# A helical minibinder against a bacterial DUF86 protein

The target is a bacterial DUF86 domain-containing protein: MQRKTAKYLEDIREAAAAIREFVSGRSLADYRCDAMMRSAVERKFEIIGEAVRRIAAHDPETAARIGDQGRIISFRNVLIHGYDLIDDDEVWRVIHDHLPQLESDIGELLSGK

The starting binder has 83 residues: SAERAESEAAKEYLVDLFKRRLDKLLASGEDAAEKERRVERYYRRYTRLIYRIITDPEIRREALERLAELREEFLREIRRRAR

Here is the predicted structure of the unmutated complex.
Amino acid sequence: MQRKTAKYLEDIREAAAAIREFVSGRSLADYRCDAMMRSAVERKFEIIGEAVRRIAAHDPETAARIGDQGRIISFRNVLIHGYDLIDDDEVWRVIHDHLPQLESDIGELLSGK
Amino acid sequence: SAERAESEAAKEYLVDLFKRRLDKLLASGEDAAEKERRVERYYRRYTRLIYRIITDPEIRREALERLAELREEFLREIRRRAR
């Protein structure tokens, strides 16, 4: 694993942990009503998506072990280039449906397994 | 290739996202004329987004074809419900 790749994996792990902390104990209704939380979560997903994208460009063997890489990168692209086309329900869905598998994949990669 | 795989994933995601947006619109309480205007607006915006983020020309073409098909399907359904 390249040295840059390990840095990007750590960035993803930290950003994912921050999202977990931000939404801990919150409902979708809470999320819809808290613009600061929404902005913070979206920013962390932009970081995650950019880090995954850089791994995919420079270390495709490692990226192949991130099962949802294409979805995560695509989500980041929409957050940046189509911000008015994503609603809060989509972000909430990504947190709950896709973030756990990403965290598992990153953890395995960082453990050297 | 990695670029081609990334383009394919983007196509899949963007087409699905567009469809889900149109599903919500169809279910909304807006009148038919407003729904049609919104379908056209979403179609233009997602078309622009596809050009911005899908780099493989063939996959981009496929994504645009899928958007056009969904647009026609939803316009037909809006008009059908308004009869």

The site is mostly helical. Binder helix 1 runs from target G70, past S74, F75 and V78, to an acidic patch formed by D87, D89 and E90. Helix 2 covers target N77, H81, D84 and L85. All structures and binding effects here are computed, not measured, and may be mistaken.

## Around target H81 and L85

The first design is L49M+R52G. Binder L49 packs against target V78, H81, G82 and L85, while R52 lies on H81 and hydrogen-bonds to its backbone. In this model, the pair appears to weaken binding. Methionine loses V78 and glycine makes no steady contact. Uncovering H81 and loosening the helix with glycine could both contribute.

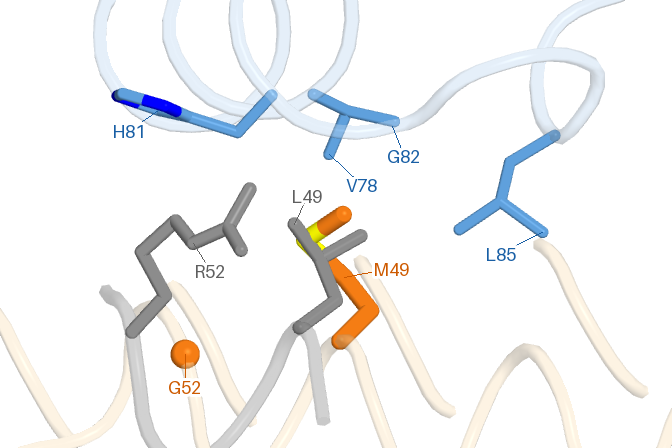
L49M+R52G near target V78, H81, G82 and L85, with old side chains gray, new ones orange and target residues blue. Each close-up shows one of several predicted models, with close polar atoms joined by dashes; the text follows the consensus of the predictions, so the two can differ.

Y46F changes a tyrosine that packs on target L85 and hydrogen-bonds to its backbone. Binding would probably improve, and this becomes the best design so far. Phenylalanine keeps the packing without the bond, so burying the hydroxyl may have cost more than the bond repaid.

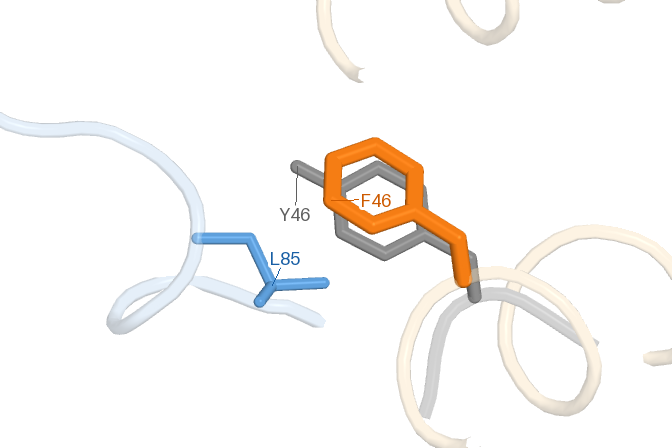
Y46F beside target L85.

## The central helical face

In Y13L+L17Y+I53F, the original Y13 touches target S74, F75 and V78 and hydrogen-bonds to E90; L17 touches E90, and I53 touches N77. The modelled complex shows greatly impaired binding. Y17 reaches target F75 and I86, and F53 adds H81, but L13 loses V78 and E90 while gaining R71. Losing the tyrosine's reach and hydroxyl is one plausible cause.

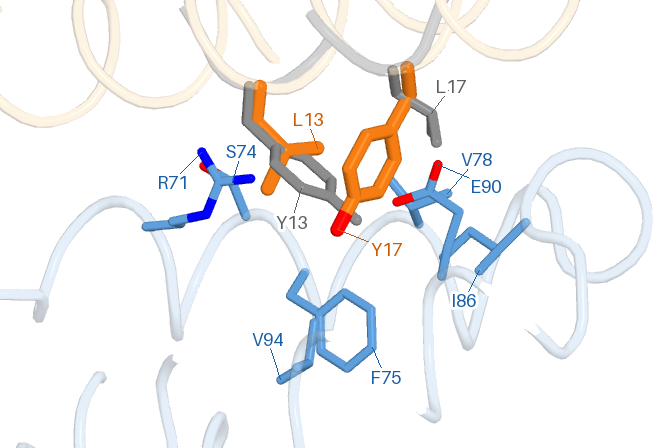
Y13L+L17Y near target S74, F75, V78, I86 and E90.

D31P+R38K+R52K alters two residues with no steady target contact, along with R52, which packs on and hydrogen-bonds to target H81. In the model, binding appears no better or worse, and the mutations are not kept. Lysine retains only the packing, suggesting that the bond is dispensable.

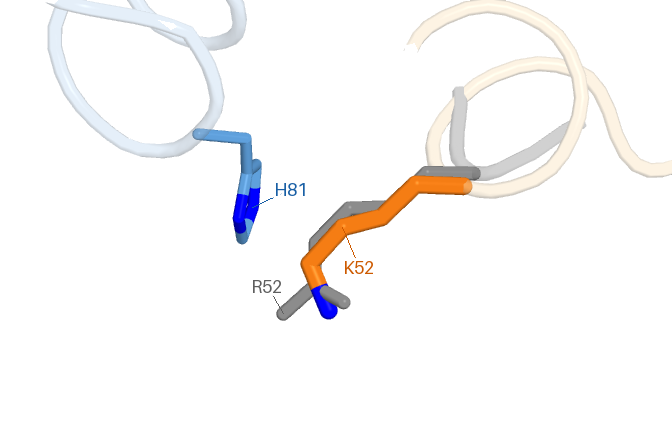
R52K beside target H81.

A9I+F46L replaces an alanine against target G70 and the ring against L85. Binding would probably be compromised. I9 adds target R71 and L46 still touches L85, so the contacts offer no clear explanation. A branched side chain may crowd G70, or leucine may cover L85 less well.

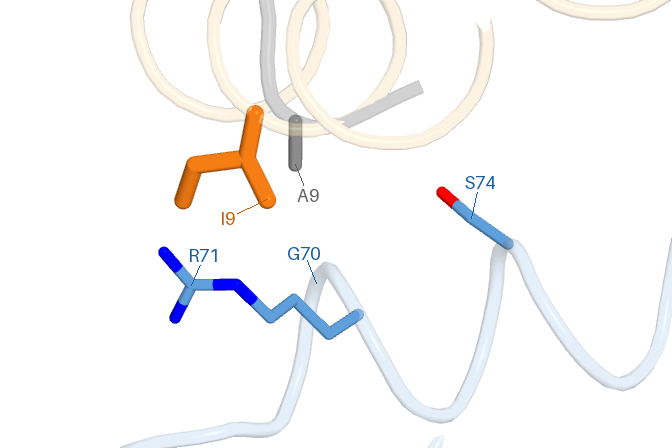
A9I near target G70, R71 and S74.

F46Y+I53N restores the tyrosine beside target L85 and changes the isoleucine on N77. Predicted binding falls sharply, although both new residues hydrogen-bond to those neighbours. Binder Y13 loses target V78, and L49 loses H81. Tyrosine was already the poorer choice at 46, and asparagine may compound this by removing nonpolar surface.

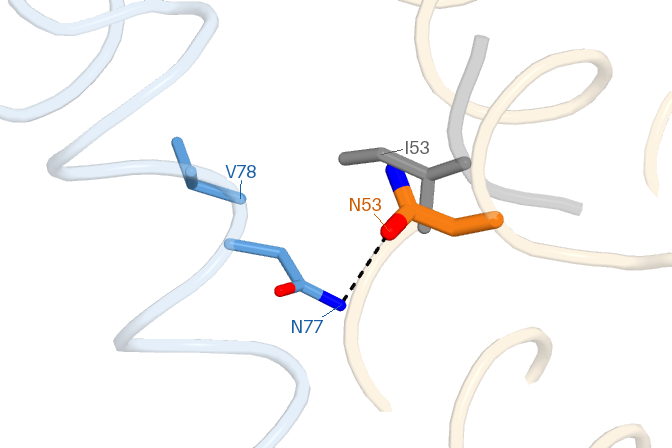
I53N near target N77 and V78.

Y42W+I53F changes a tyrosine that grazes target L85 and, again, the isoleucine on N77. The pair appears to improve modelled binding and is carried forward. W42 still only grazes L85, whereas F53 spans target N77 and H81. That broader packing is the likelier reason, though neither mutation is tested alone.

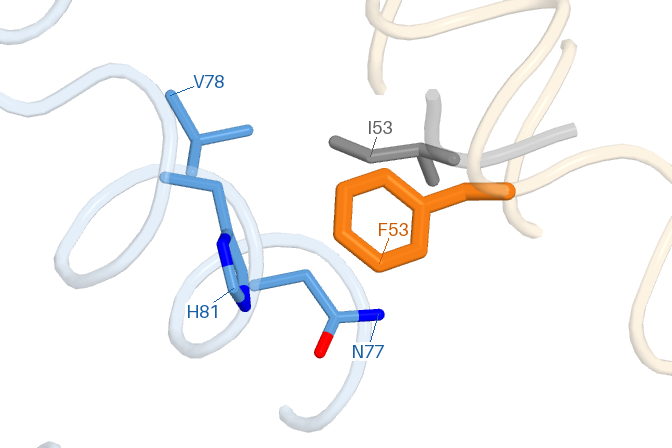
I53F near target N77, V78 and H81.

## Helix 1 and its neighbours

Next comes E6L+A9G+L14Y. In the best design so far, E6 has no steady contact, A9 rests on target G70, and L14 only brushes V78. Binding would probably improve, and all three are kept. L6 packs on target A56 and Q69, Y14 packs on S74 and V78, and G9 sits lightly by G70. Binder Y13 also gains target R71. Larger side chains may fill gaps while glycine lets the helix settle, but their shares cannot be separated.

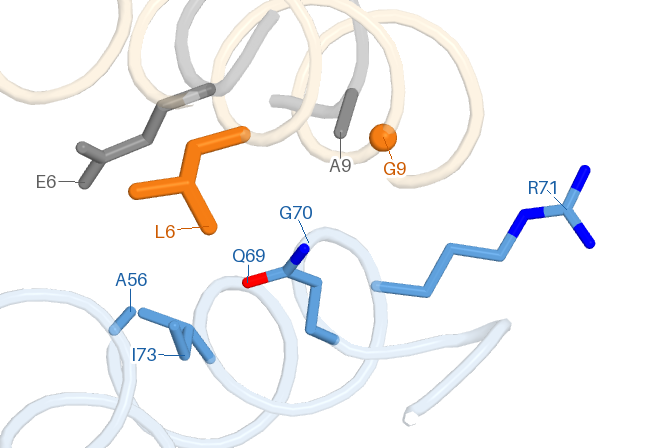
E6L+A9G near target A56, Q69, G70, R71 and I73.

E12R+Y14R+F53Y changes the glutamate salt-bridged to target R71, the tyrosine on S74 and V78, and the ring on N77 and H81. Predicted binding is severely impaired. The model cannot place this binder with confidence, so there are no new contacts to read. R12 might repel R71, and R14 would bring charge against nonpolar V78.

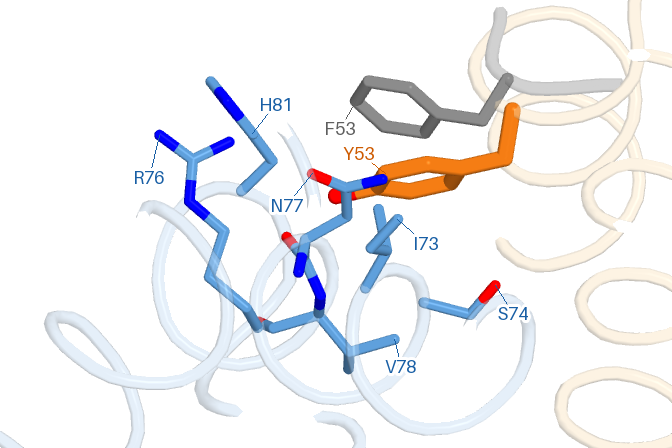
F53Y, laid onto the earlier design's pose, near target S74, N77, V78 and H81.

## The acidic patch and the H81 edge

R20K+R21T changes two arginines: R20 pairs with target E90 and packs on R93 despite their like charges, while R21 pairs with D87. In this model, binding appears weaker. K20 keeps its salt bridge but loses the packing, and T21 merely grazes target L85. Long, positive side chains seem to suit this patch.

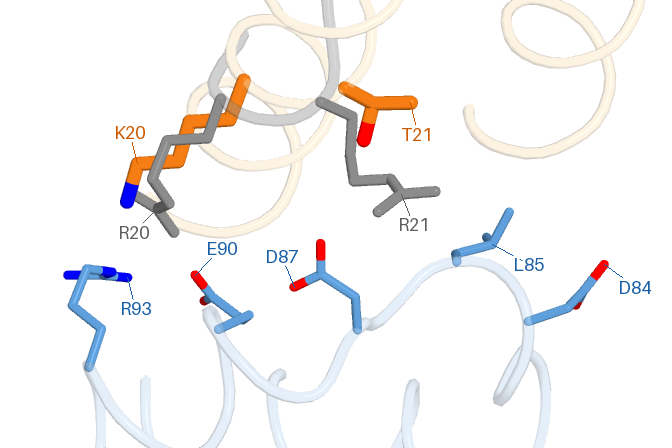
R20K+R21T near target L85, D87, E90 and R93.

Y14Q+F53W replaces the rings on target S74 and V78 and on N77 and H81, respectively. Binding would probably suffer. W53 keeps the same partners, while Q14 hydrogen-bonds to S74 but leaves V78, as does binder L17. Exposing that valine is a likely cost.

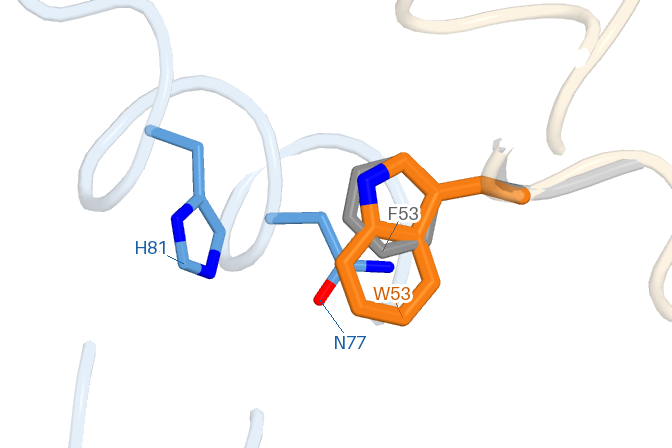
F53W beside target N77 and H81.

R21N+F53L changes the arginine paired with target D87 and the ring across N77 and H81. The computed complex shows poorer binding. N21 hydrogen-bonds to the target L85 backbone instead, L53 loses H81, and binder K24 loses its bridge to D89. Either weaker charge pairing or thinner packing could be responsible.

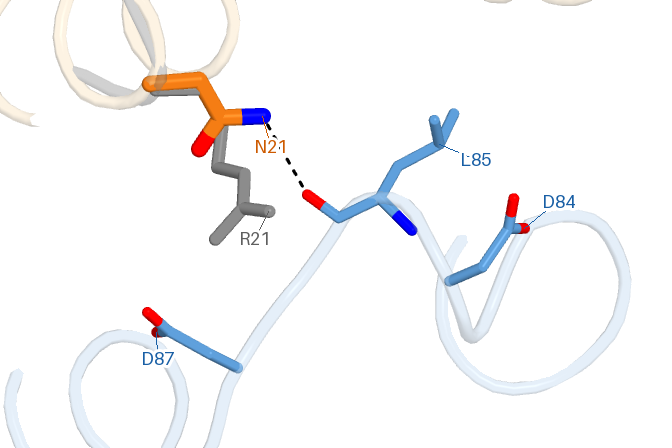
R21N near target D84, L85 and D87.

In A2E+R45E+F53Y, A2 initially grazes target P60, R45 bridges to D84 and packs on L85, and F53 covers N77 and H81. Modelled binding appears about the same, so the best design so far stands. E45 loses the bridge, but E2 hydrogen-bonds to target Q69 and Y53 to H81, so gains and losses may cancel. Tyrosine seems tolerable at 53, which points to the arginines in the earlier E12R+Y14R+F53Y result.

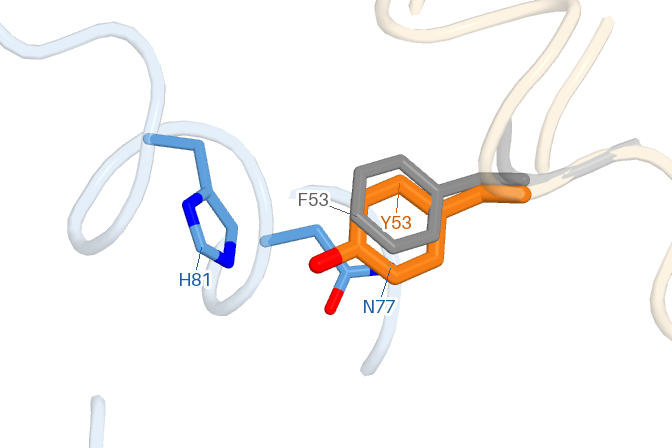
F53Y beside target N77 and H81.

## Along the length of helix 1

L6I+Y14E+R20L changes the leucine on target A56 and Q69, the tyrosine on S74 and V78, and the arginine paired with E90. Binding would probably be badly compromised. I6 shifts to target I73, E14 hydrogen-bonds to S74 but abandons V78, and L20 hardly reaches E90. Nonpolar cover and a salt bridge go together, which may explain the size of the drop.

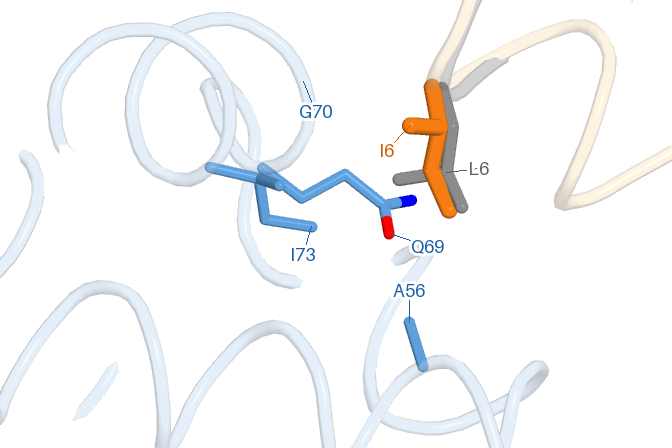
L6I near target A56, Q69, G70 and I73.

Y14I+R20W+R45N replaces the same tyrosine and the arginines paired with target E90 and D84. Predicted binding is much poorer. I14 makes no steady contact, W20 lies on target D87, D89 and E90, and N45 packs on Y83 and L85. Binder R21 also loses its bridge to D87. Neutral bulk seems a poor substitute for positive charge here.

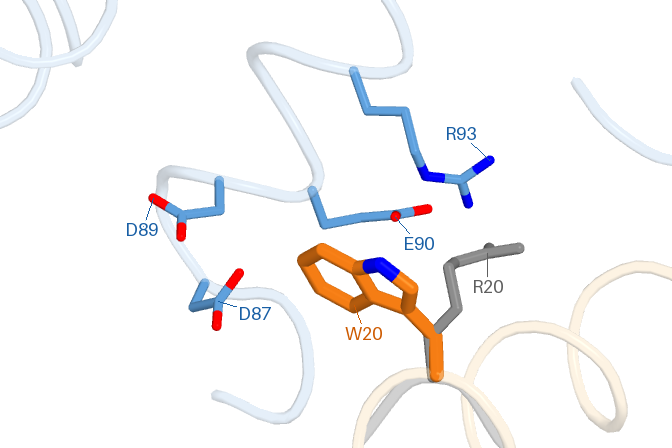
R20W near target D87, D89, E90 and R93.

A10I+K24E changes an alanine that brushes target G70 and S74, and the lysine bridging to D87 and D89. In the model, binding appears far weaker. E24 puts negative charge beside D87, probably repelling it. I10 packs on G70 and may nudge the helix, since binder L6 loses target A56 and the E12 and R21 salt bridges also disappear.

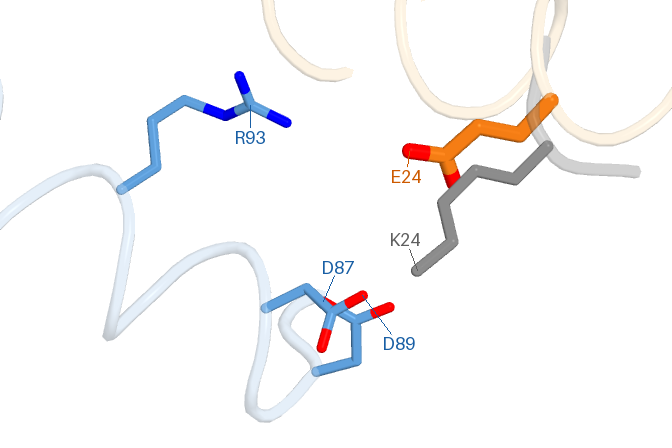
K24E near target D87, D89 and R93.

## What the target wants

The best design overall carries E6L+A9G+L14Y+Y42W+Y46F+I53F. It is predicted to bind far better than the start, with a confidently modelled interface: SAERALSEGAKEYYVDLFKRRLDKLLASGEDAAEKERRVERWYRRFTRLIYRFITDPEIRREALERLAELREEFLREIRRRAR

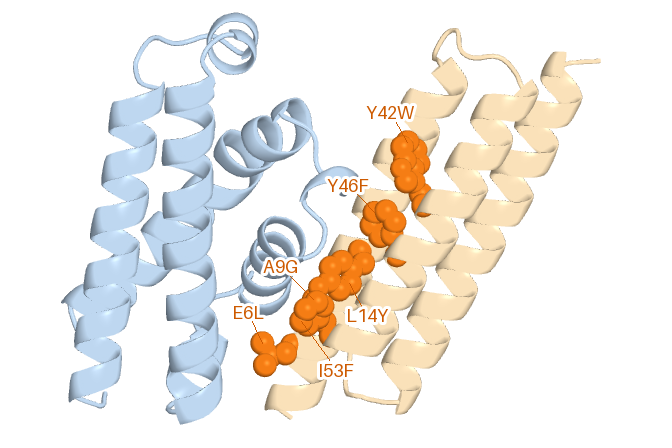
The final complex, with the target pale blue, the binder pale orange and side chains that differ from the start as orange spheres.

The predictions favor an aromatic core: binder Y13 over target R71, S74 and F75 with its hydroxyl on E90, Y14 on S74 and V78, F46 on L85, and F53, or perhaps tyrosine, across N77 and H81. Binder L6 and L17 extend the packing, and arginine or lysine at 52 covers target H81. Small residues seem preferable at binder positions 9 and 10, opposite target G70.

Around that core, they favor complementary charge: binder R20, R21 and K24 facing target D87, D89 and E90, and E12 facing R71. The bridge from binder R45 to target D84 looks more negotiable. They argue against reversing the charge at binder 12 or 24, giving up the ring at 14, or trading nonpolar packing for a hydrogen bond. Only Y46F was tested alone, so the other preferences are inferred from combinations.